# Designing a minibinder against a PCRF domain-containing protein

The target, a PCRF domain-containing protein from Chloroflexota (possibly one domain of it): MDALKQEVRQAWEERVIEAQTKIWETIEPELARWQYEQMNAQRLLSKAQDQAGRETWQTQVDVYQMLVIEAENDLEKEQEELALCEAMIAEIDADLAASD

The starting minibinder, 93 residues long: DSKSLKQEIVELLSELIKKNPLAGRWLYKLFKAVEDGSSEVLRIAKEIIKDIAKSPNLEEAAKEALKAFQSRPPSGEEAAEALRSVLKEFLSQ

The predicted pose of the binder on its target:
Amino acid sequence: MDALKQEVRQAWEERVIEAQTKIWETIEPELARWQYEQMNAQRLLSKAQDQAGRETWQTQVDVYQMLVIEAENDLEKEQEELALCEAMIAEIDADLAASD
Amino acid sequence: DSKSLKQEIVELLSELIKKNPLAGRWLYKLFKAVEDGSSEVLRIAKEIIKDIAKSPNLEEAAKEALKAFQSRPPSGEEAAEALRSVLKEFLSQ
């Protein structure tokens, strides 16, 4: 029984590692990149001197804003999943401790 | 052999947890509820978990299976029939 619960526990541990890796190696760097690109597009928009320039940079600001929102949603989703996995690991650890 | 059935159930759970950790919480609670059951109860639980794995709404199927089990906890043959009946109706949705 304890060996079986450890095997199930490992499945959530693997998801923890996957979620942490995705956050650190993909989501956070992408969020930082899109925030930087949006900031740069906003700066260029403030300097635009004709309607064509304003429309060009406003479009870029809007595109990067969408990418920022998507990355923030991805981050929230992964953080919620990470918290769930850790809660399940704790539940299994409590079950194992109770069976001693 | 109920030990072999428990191992088979755990292998199914592990794969489903990796696919959908939220559904896994309901499936782990179901496993705890049936782990001391007879070989017949365990065989039926395994088939139910296989059916849940095929559901397009895996988490909700797992949650409803646990709810149905908790309202009619299995004991022997009556428990096996109750689980079959509940899952048959739910999975036909």
């Amino acid at each position: 029984m304890d060996a079986l619960k450890q095997e199930v526990r490992q499945a959530w541990e693997e998801r923890v590692i996957e979620a942490q890796t995705k956050i650190w190696e993909t989501i956070e760097p992408e969020l930082a990149r899109w925030q930087y690109e949006q900031m740069n597009a906003q700066r260029l928009l403030s300097k635009a001197q004709d309607q064509a320039g304003r429309e060009t940079w406003q479009t870029q600001v809007d595109v990067y804003q969408m990418l920022v929102i998507e990355a923030e949603n991805d981050l929230e989703k992964e953080q919620e999943e990470l918290a769930l996995c850790e809660a399940m690991i704790a539940e299994i650890d409590a079950d194992l401790a109770a069976s001693d | 052999d109920s030990k072999s059935l428990k191992q088979e159930i755990v292998e199914l759970l592990s794969e489903l947890i990796k696919k959908n950790p939220l559904a896994g919480r309901w499936l782990y609670k179901l496993f705890k509820a049936v782990e001391d059951g007879s070989s017949e109860v365990l065989r039926i639980a395994k088939e139910i978990i296989k059916d849940i794995a095929k559901s397009p709404n895996l988490e909700e199927a797992a949650k409803e299976a646990l709810k149905a089990f908790q309202s009619r906890p299995p004991s022997g043959e009556e428990a096996a029939e109750a689980l079959r009946s509940v899952l048959k109706e739910f999975l036909s949705q």

The site comprises the target's M1 and two helical stretches, L4 to R15 and E81 to D95. The binder faces it with its first two helices and a loop. All structures here are computed, and each effect rests on a model's assessment of the interface, with nothing measured.

Every edit is to the binder, and each variant is compared with the baseline, the best design so far.

## The second helix and the adjoining loop

Problem. Binder Y28, in helix 2, rests against target V8, W12, M88 and I92 and hydrogen-bonds to D95. What would you expect Y28H to do to binding, if anything?

Solution. It is predicted to weaken it greatly. The model cannot place this variant with confidence. Histidine is smaller and more polar, so it probably covers this hydrophobic patch poorly.

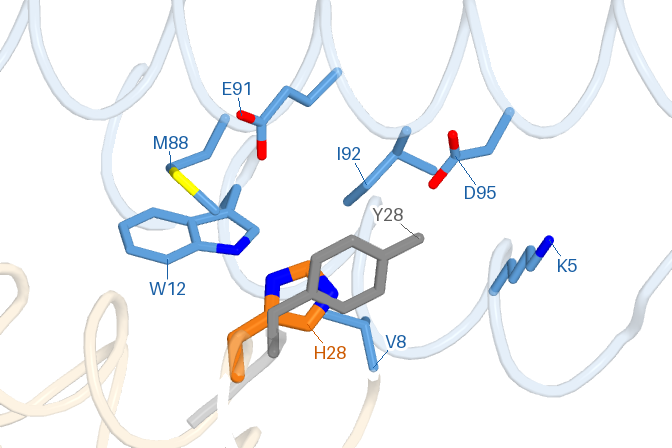
Y28H among target V8, W12, M88, I92 and D95, with the old side chain gray, the new one orange and target residues blue. These views use one predicted model apiece and draw its polar contacts as dashes; the text counts only contacts that most of the models share.

Problem. Binder E35, in the loop, touches target M1 and forms a salt bridge with K5. Does the E35W variant gain or lose predicted affinity?

Solution. It loses affinity. W35 meets target M1 and L4 but gives up the salt bridge, and binder K29 loses its own to target E91. The bulky ring may disturb how the binder sits.

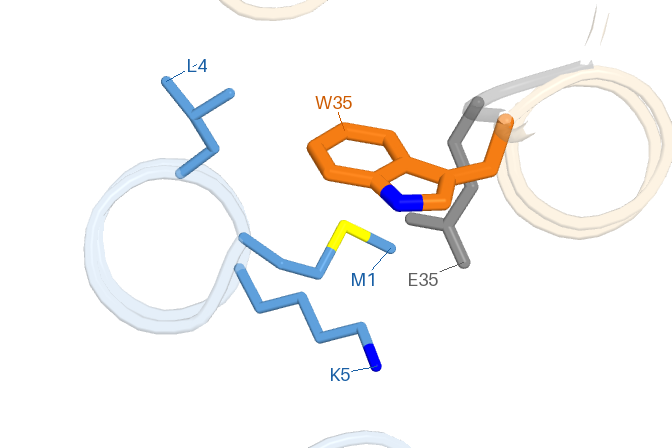
E35W beside target M1, L4 and K5.

Problem. Binder R25, in helix 2, lies against target M88. Is R25K predicted to bind more strongly than the baseline?

Solution. Yes, and it becomes the baseline. K25 keeps both the positive charge and the M88 contact. Its slimmer tip may fit more easily, but the contacts do not explain the gain.

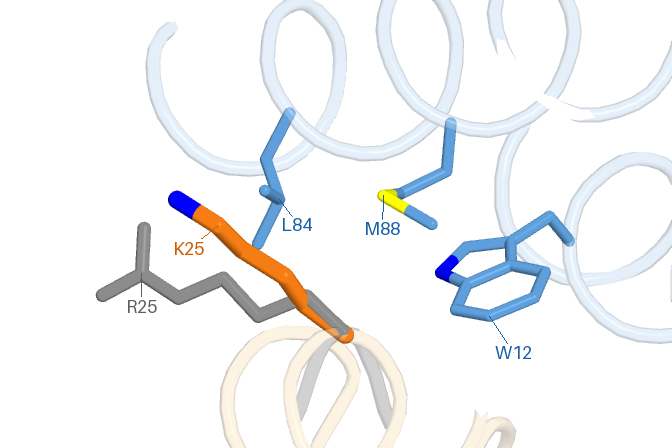
R25K near target W12, L84 and M88.

Problem. With K25 in place, binder Y28 still touches target V8, W12, M88, I92 and D95. True or false: Y28H would now outperform the baseline in predicted binding.

Solution. False, it falls far short. H28 retains only target M88 and I92, while binder K6 and F31 lose hold of target M1. Tyrosine's reach across both target stretches appears to matter.

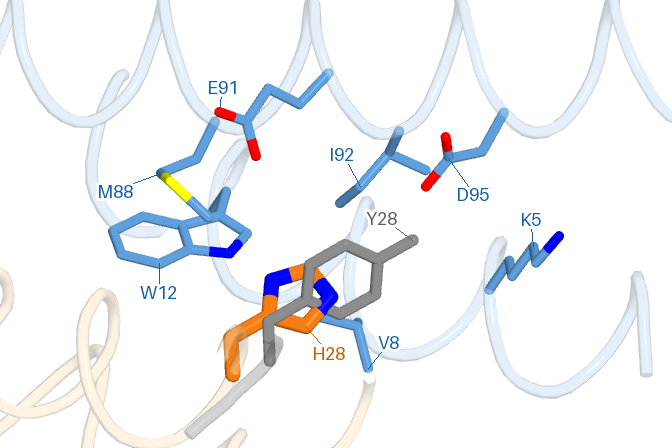
Y28H in the K25 design, with target V8, W12, M88, I92 and D95.

## The middle of the interface

Problem. Binder S14, in helix 1, only grazes target E7, V8 and A11. Is S14D bad news for binding?

Solution. Yes, predicted binding suffers badly, and no reliable arrangement of the complex emerges. Aspartate would put a negative charge beside target E7 and against nonpolar side chains, both likely to be costly.

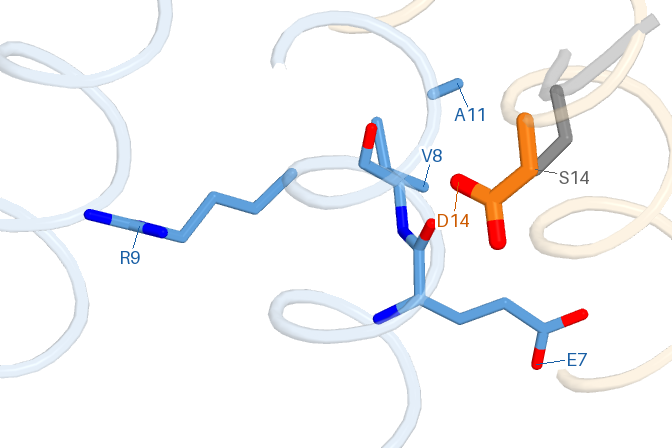
S14D laid onto the baseline's pose, near target E7, V8, R9 and A11.

Problem. Binder P21, early in helix 2, contacts target R15, E81 and C85. Does P21S reduce predicted binding?

Solution. No, it increases it, and S21 is carried forward. Serine touches target W12 and hydrogen-bonds to E81, which proline cannot do. Binder L13 now reaches target V8, and I17 gains a backbone hydrogen bond to R15, though binder K18 loses target A11 and Y28 loses W12. The new hydrogen bonds plausibly outweigh the losses.

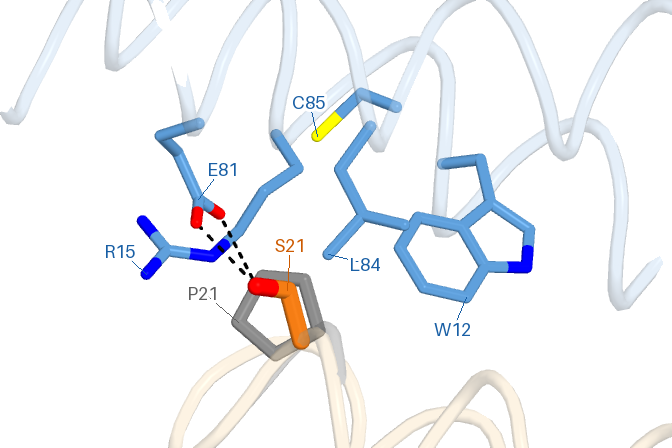
P21S with target W12, R15, E81, L84 and C85.

Problem. Binder S14 still only brushes target E7, V8 and A11. What do you expect S14I to do to binding strength?

Solution. Probably nothing: the prediction is about level, so the baseline stays. I14 settles against target E7 and A11, but binder K6 loses target L4 and V10 loses E7. Gains and losses may cancel.

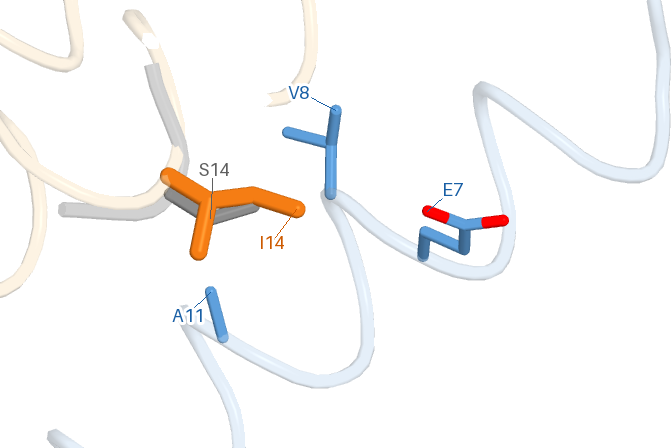
S14I facing target E7, V8 and A11.

Problem. Binder K25 touches target M88, while Y28 touches V8, M88, E91 and I92 and hydrogen-bonds to D95. Does K25F+Y28L gain or lose affinity?

Solution. It loses a great deal of predicted affinity, and its placement is uncertain. Leucine lacks tyrosine's ring and hydroxyl, a likely cost given Y28H, but F25 could also be responsible.

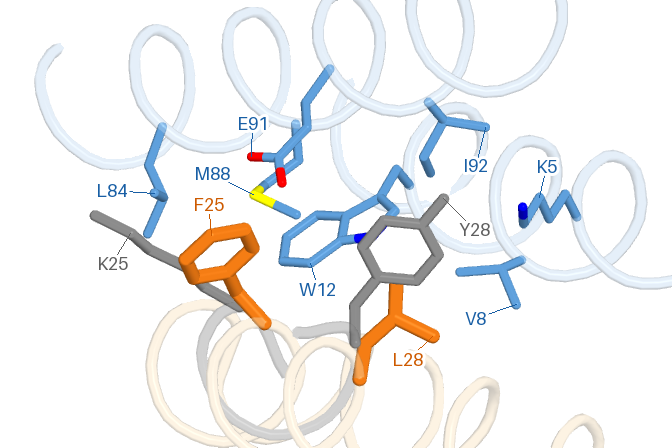
K25F+Y28L laid onto the baseline's pose, near target V8, W12, L84, M88, E91 and I92.

Problem. Binder S21 touches target W12 and hydrogen-bonds to E81. Is S21G a stronger binder than the baseline?

Solution. No, it is predicted to be much weaker. G21 hardly meets target W12, R15 and L84, and the hydrogen bond is gone. Glycine offers neither serine's hydroxyl nor proline's packing surface, and may also loosen the helix.

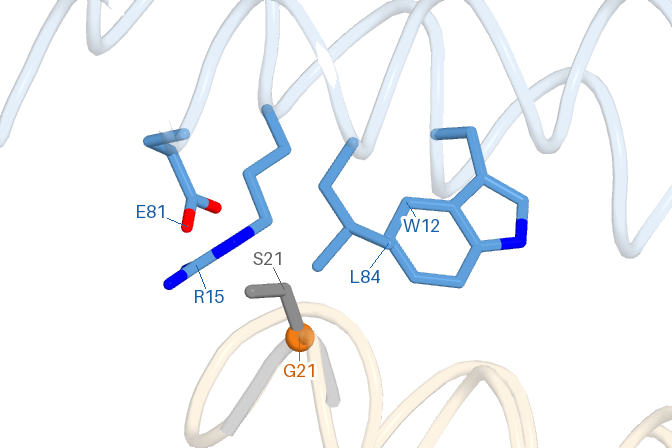
S21G near target W12, R15, E81 and L84.

## Around the target's N-terminus

Problem. Binder Q7, in helix 1, touches target L4, and K32, in helix 2, forms salt bridges with E91 and D95. True or false: Q7M+K32Y would outperform the baseline.

Solution. False, it is predicted to underperform by a wide margin. M7 scarcely reaches target L4, and Y32 lies against M1 and K5, away from the acidic pair. Binder E35 also loses its salt bridge to target K5. The loss of K32's charge is a plausible cause, though neither edit is tested alone.

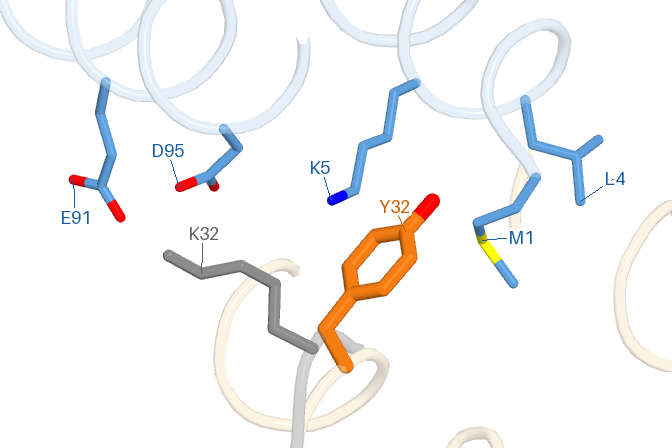
K32Y with target M1, L4, K5, E91 and D95.

Problem. Binder E35 forms a salt bridge with target K5. Is E35D bad news for predicted binding?

Solution. No, it is neutral news, and E35 stays. The shorter D35 touches target M1 without bridging to K5, and binder K6 slips off target L4. This salt bridge seems to contribute little.

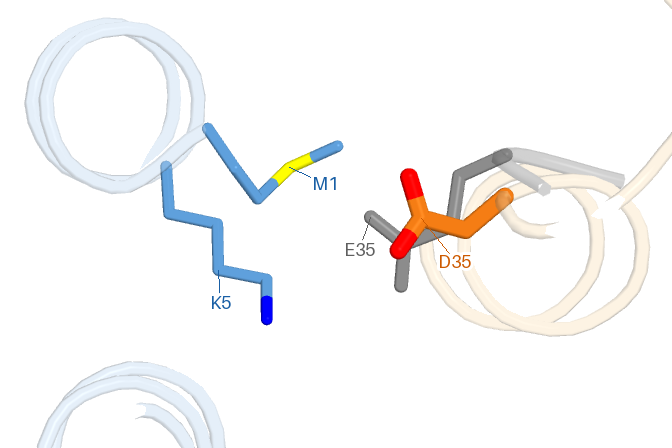
E35D beside target M1 and K5.

Problem. In helix 1, binder Q7 touches target L4, and V10 sits against L4, E7 and V8. Does Q7L+V10F reduce binding?

Solution. Yes, the model expects it to. L7 keeps target L4, and F10 spreads over M1, L4, K5 and V8. However, binder L13 and Y28 both lose target V8, and K6 loses L4. The large ring may crowd out its neighbours, although L7 could share the blame.

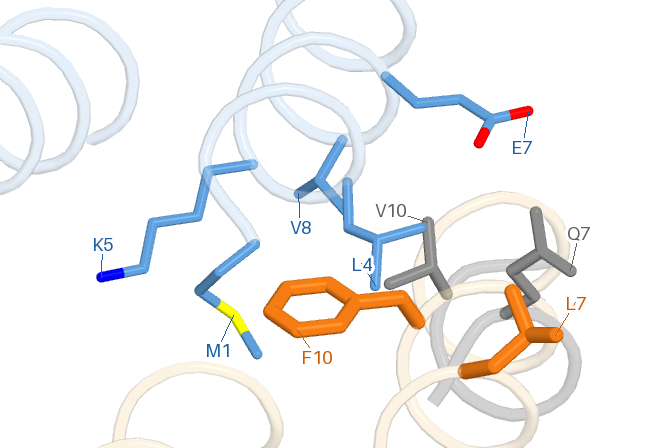
Q7L+V10F with target M1, L4, K5, E7 and V8.

Problem. Binder E35 still pairs with target K5. What would you expect from E35Q, which removes the charge?

Solution. Predicted binding hardly moves, and the baseline stands. Q35 touches target M1 and has no salt bridge. With that bridge dispensable, the earlier cost of tryptophan more likely reflects its bulk.

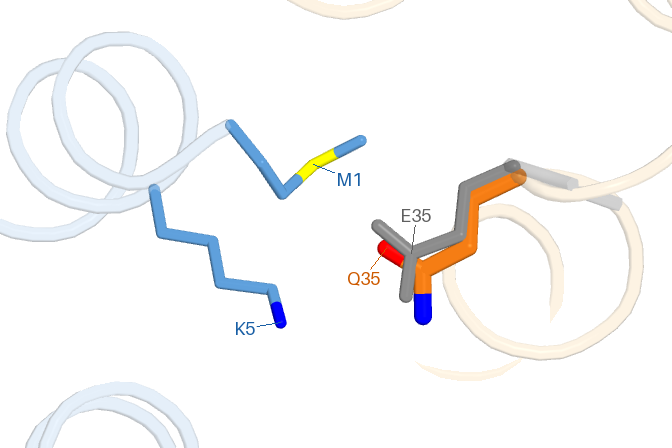
E35Q beside target M1 and K5.

Problem. Binder K6, in helix 1, touches target L4, while S14 skims E7, V8 and A11. Does K6E+S14I gain or lose affinity?

Solution. It gains predicted affinity, and both edits enter the baseline. E6 touches target M1, and I14 meets E7 and A11, while binder V10 again loses target E7. S14I alone was neutral, which points to K6E or to the combination. A negative charge may suit the neighbourhood of target K5, though E6 forms no salt bridge.

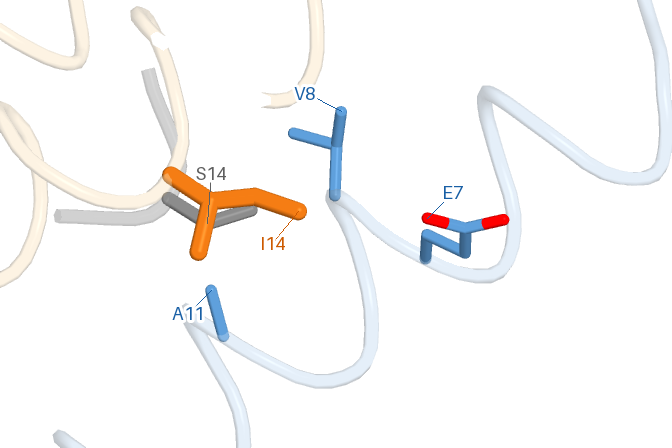
S14I, from the K6E+S14I variant, facing target E7, V8 and A11.

## The periphery and the binding helices

Problem. Binder S71, in helix 4, makes no lasting contact with the target. Is S71G predicted to be a stronger binder than the baseline?

Solution. No, weaker. G71 makes no lasting contact either, so the interface offers no explanation. Glycine may destabilize the binder's own helix.

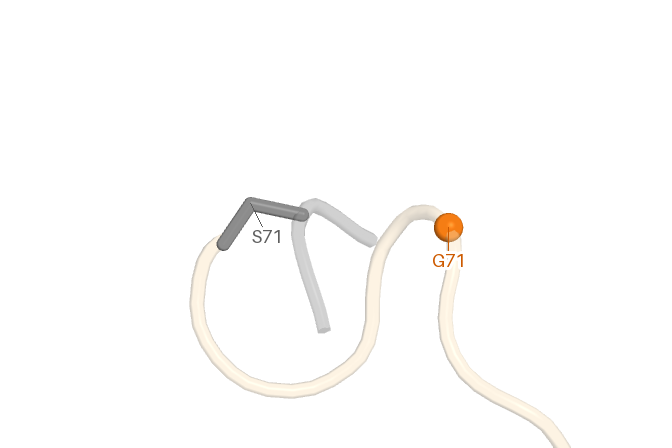
S71G, with the baseline binder laid onto the variant's pose and no target residue close enough to draw.

Problem. Binder G37, in a loop, also has no consistent target contact. True or false: G37E would outperform the baseline in predicted binding.

Solution. False, it underperforms. E37 stays clear of the target, yet binder L22 loses target L84. The loop may need a backbone shape that glycine adopts easily, making the effect indirect.

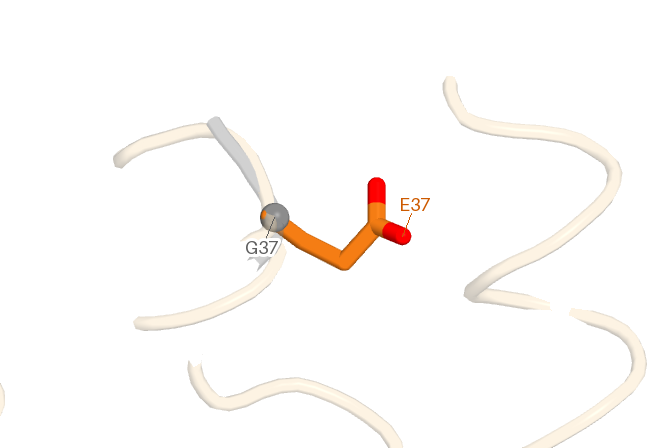
G37E, with no target residue close enough to draw.

Problem. Binder V10 rests on target L4 and V8. Further along helix 1, I17 touches target A11, W12 and R15, with a backbone hydrogen bond to R15. Is V10K+I17V bad news for binding?

Solution. Yes, predicted binding suffers severely. V17 preserves its predecessor's contacts, whereas K10 trades target V8 for a salt bridge with E7. Binder Q7 loses target L4, I14 loses A11 and Y28 loses V8, although F31 gains L4. Suspicion falls on K10, but this variant cannot separate the edits.

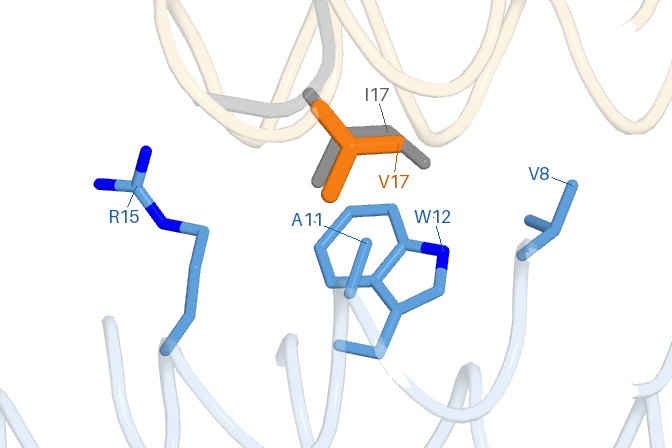
I17V, from the V10K+I17V variant, with target V8, A11, W12 and R15.

Problem. Binder K32 forms salt bridges with target E91 and D95, and E35 forms one with K5. Does K32N+E35D reduce predicted binding?

Solution. Yes, it does. N32 hydrogen-bonds to target K5 and D95, while D35 touches M1 and keeps the bridge to K5. Since E35D was neutral on an earlier baseline, the loss of K32's salt bridges is the likelier cause.

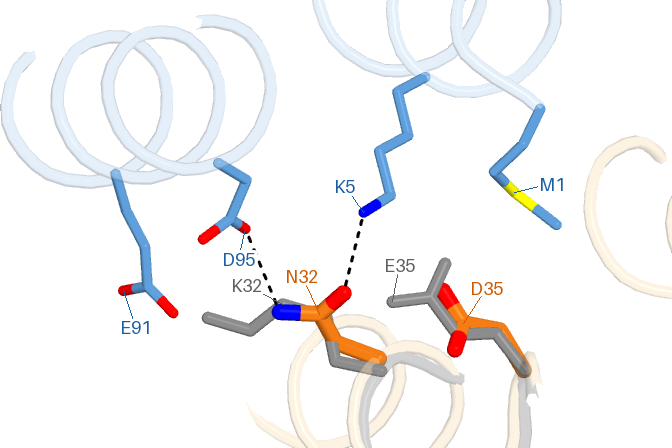
K32N+E35D with target M1, K5, E91 and D95.

Problem. Binder V10 nestles against target L4 and V8. What would you expect V10K alone to do to binding?

Solution. It is predicted to weaken it greatly, so this edit suffices without I17V. K10 keeps target L4 and bridges to E7, but leaves V8. Binder Q7 loses target L4, L22 loses L84 and Y28 loses V8. The new salt bridge apparently cannot repay the disrupted hydrophobic packing.

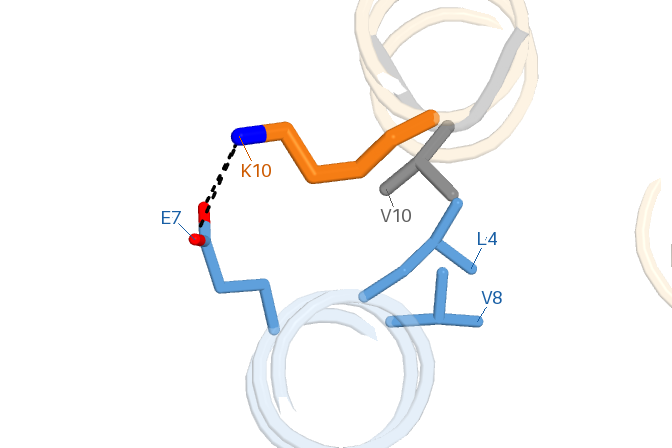
V10K with target L4, E7 and V8.

## What this target wants

The best design carries K6E+S14I+P21S+R25K. It is predicted to bind far better than the start, and its interface is modelled with confidence.

Its sequence: DSKSLEQEIVELLIELIKKNSLAGKWLYKLFKAVEDGSSEVLRIAKEIIKDIAKSPNLEEAAKEALKAFQSRPPSGEEAAEALRSVLKEFLSQ

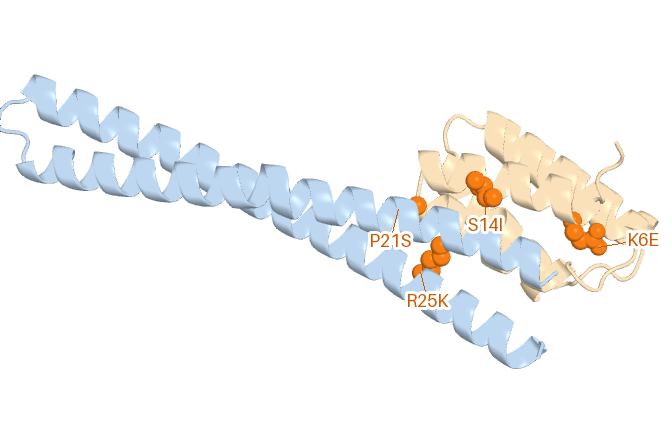
The whole final complex, with the target pale blue, the binder pale orange and the side chains that differ from the start as orange spheres.

The predictions favor a closely fitted hydrophobic centre. Binder position 28 wants tyrosine, spanning target V8, M88 and I92 and hydrogen-bonding to D95. Position 10 suits a compact nonpolar residue such as valine against target L4 and V8. Binder L13, I14 and I17 extend the packing over target V8, A11 and W12, though isoleucine at 14 brings a gain only alongside E6.

Around that centre, they favor serine at binder position 21 to hydrogen-bond with target E81, lysine over arginine at 25 against M88, and probably lysine at 32 for the acidic E91 and D95. Position 35 accepts glutamate, aspartate or glutamine about equally.

They disfavor lysine at binder position 10, aspartate at 14, glycine at 21, histidine at 28 and tryptophan at 35, and possibly a large ring at 10. G37 and S71 are best kept as well, since edits away from the target can still lower predicted binding.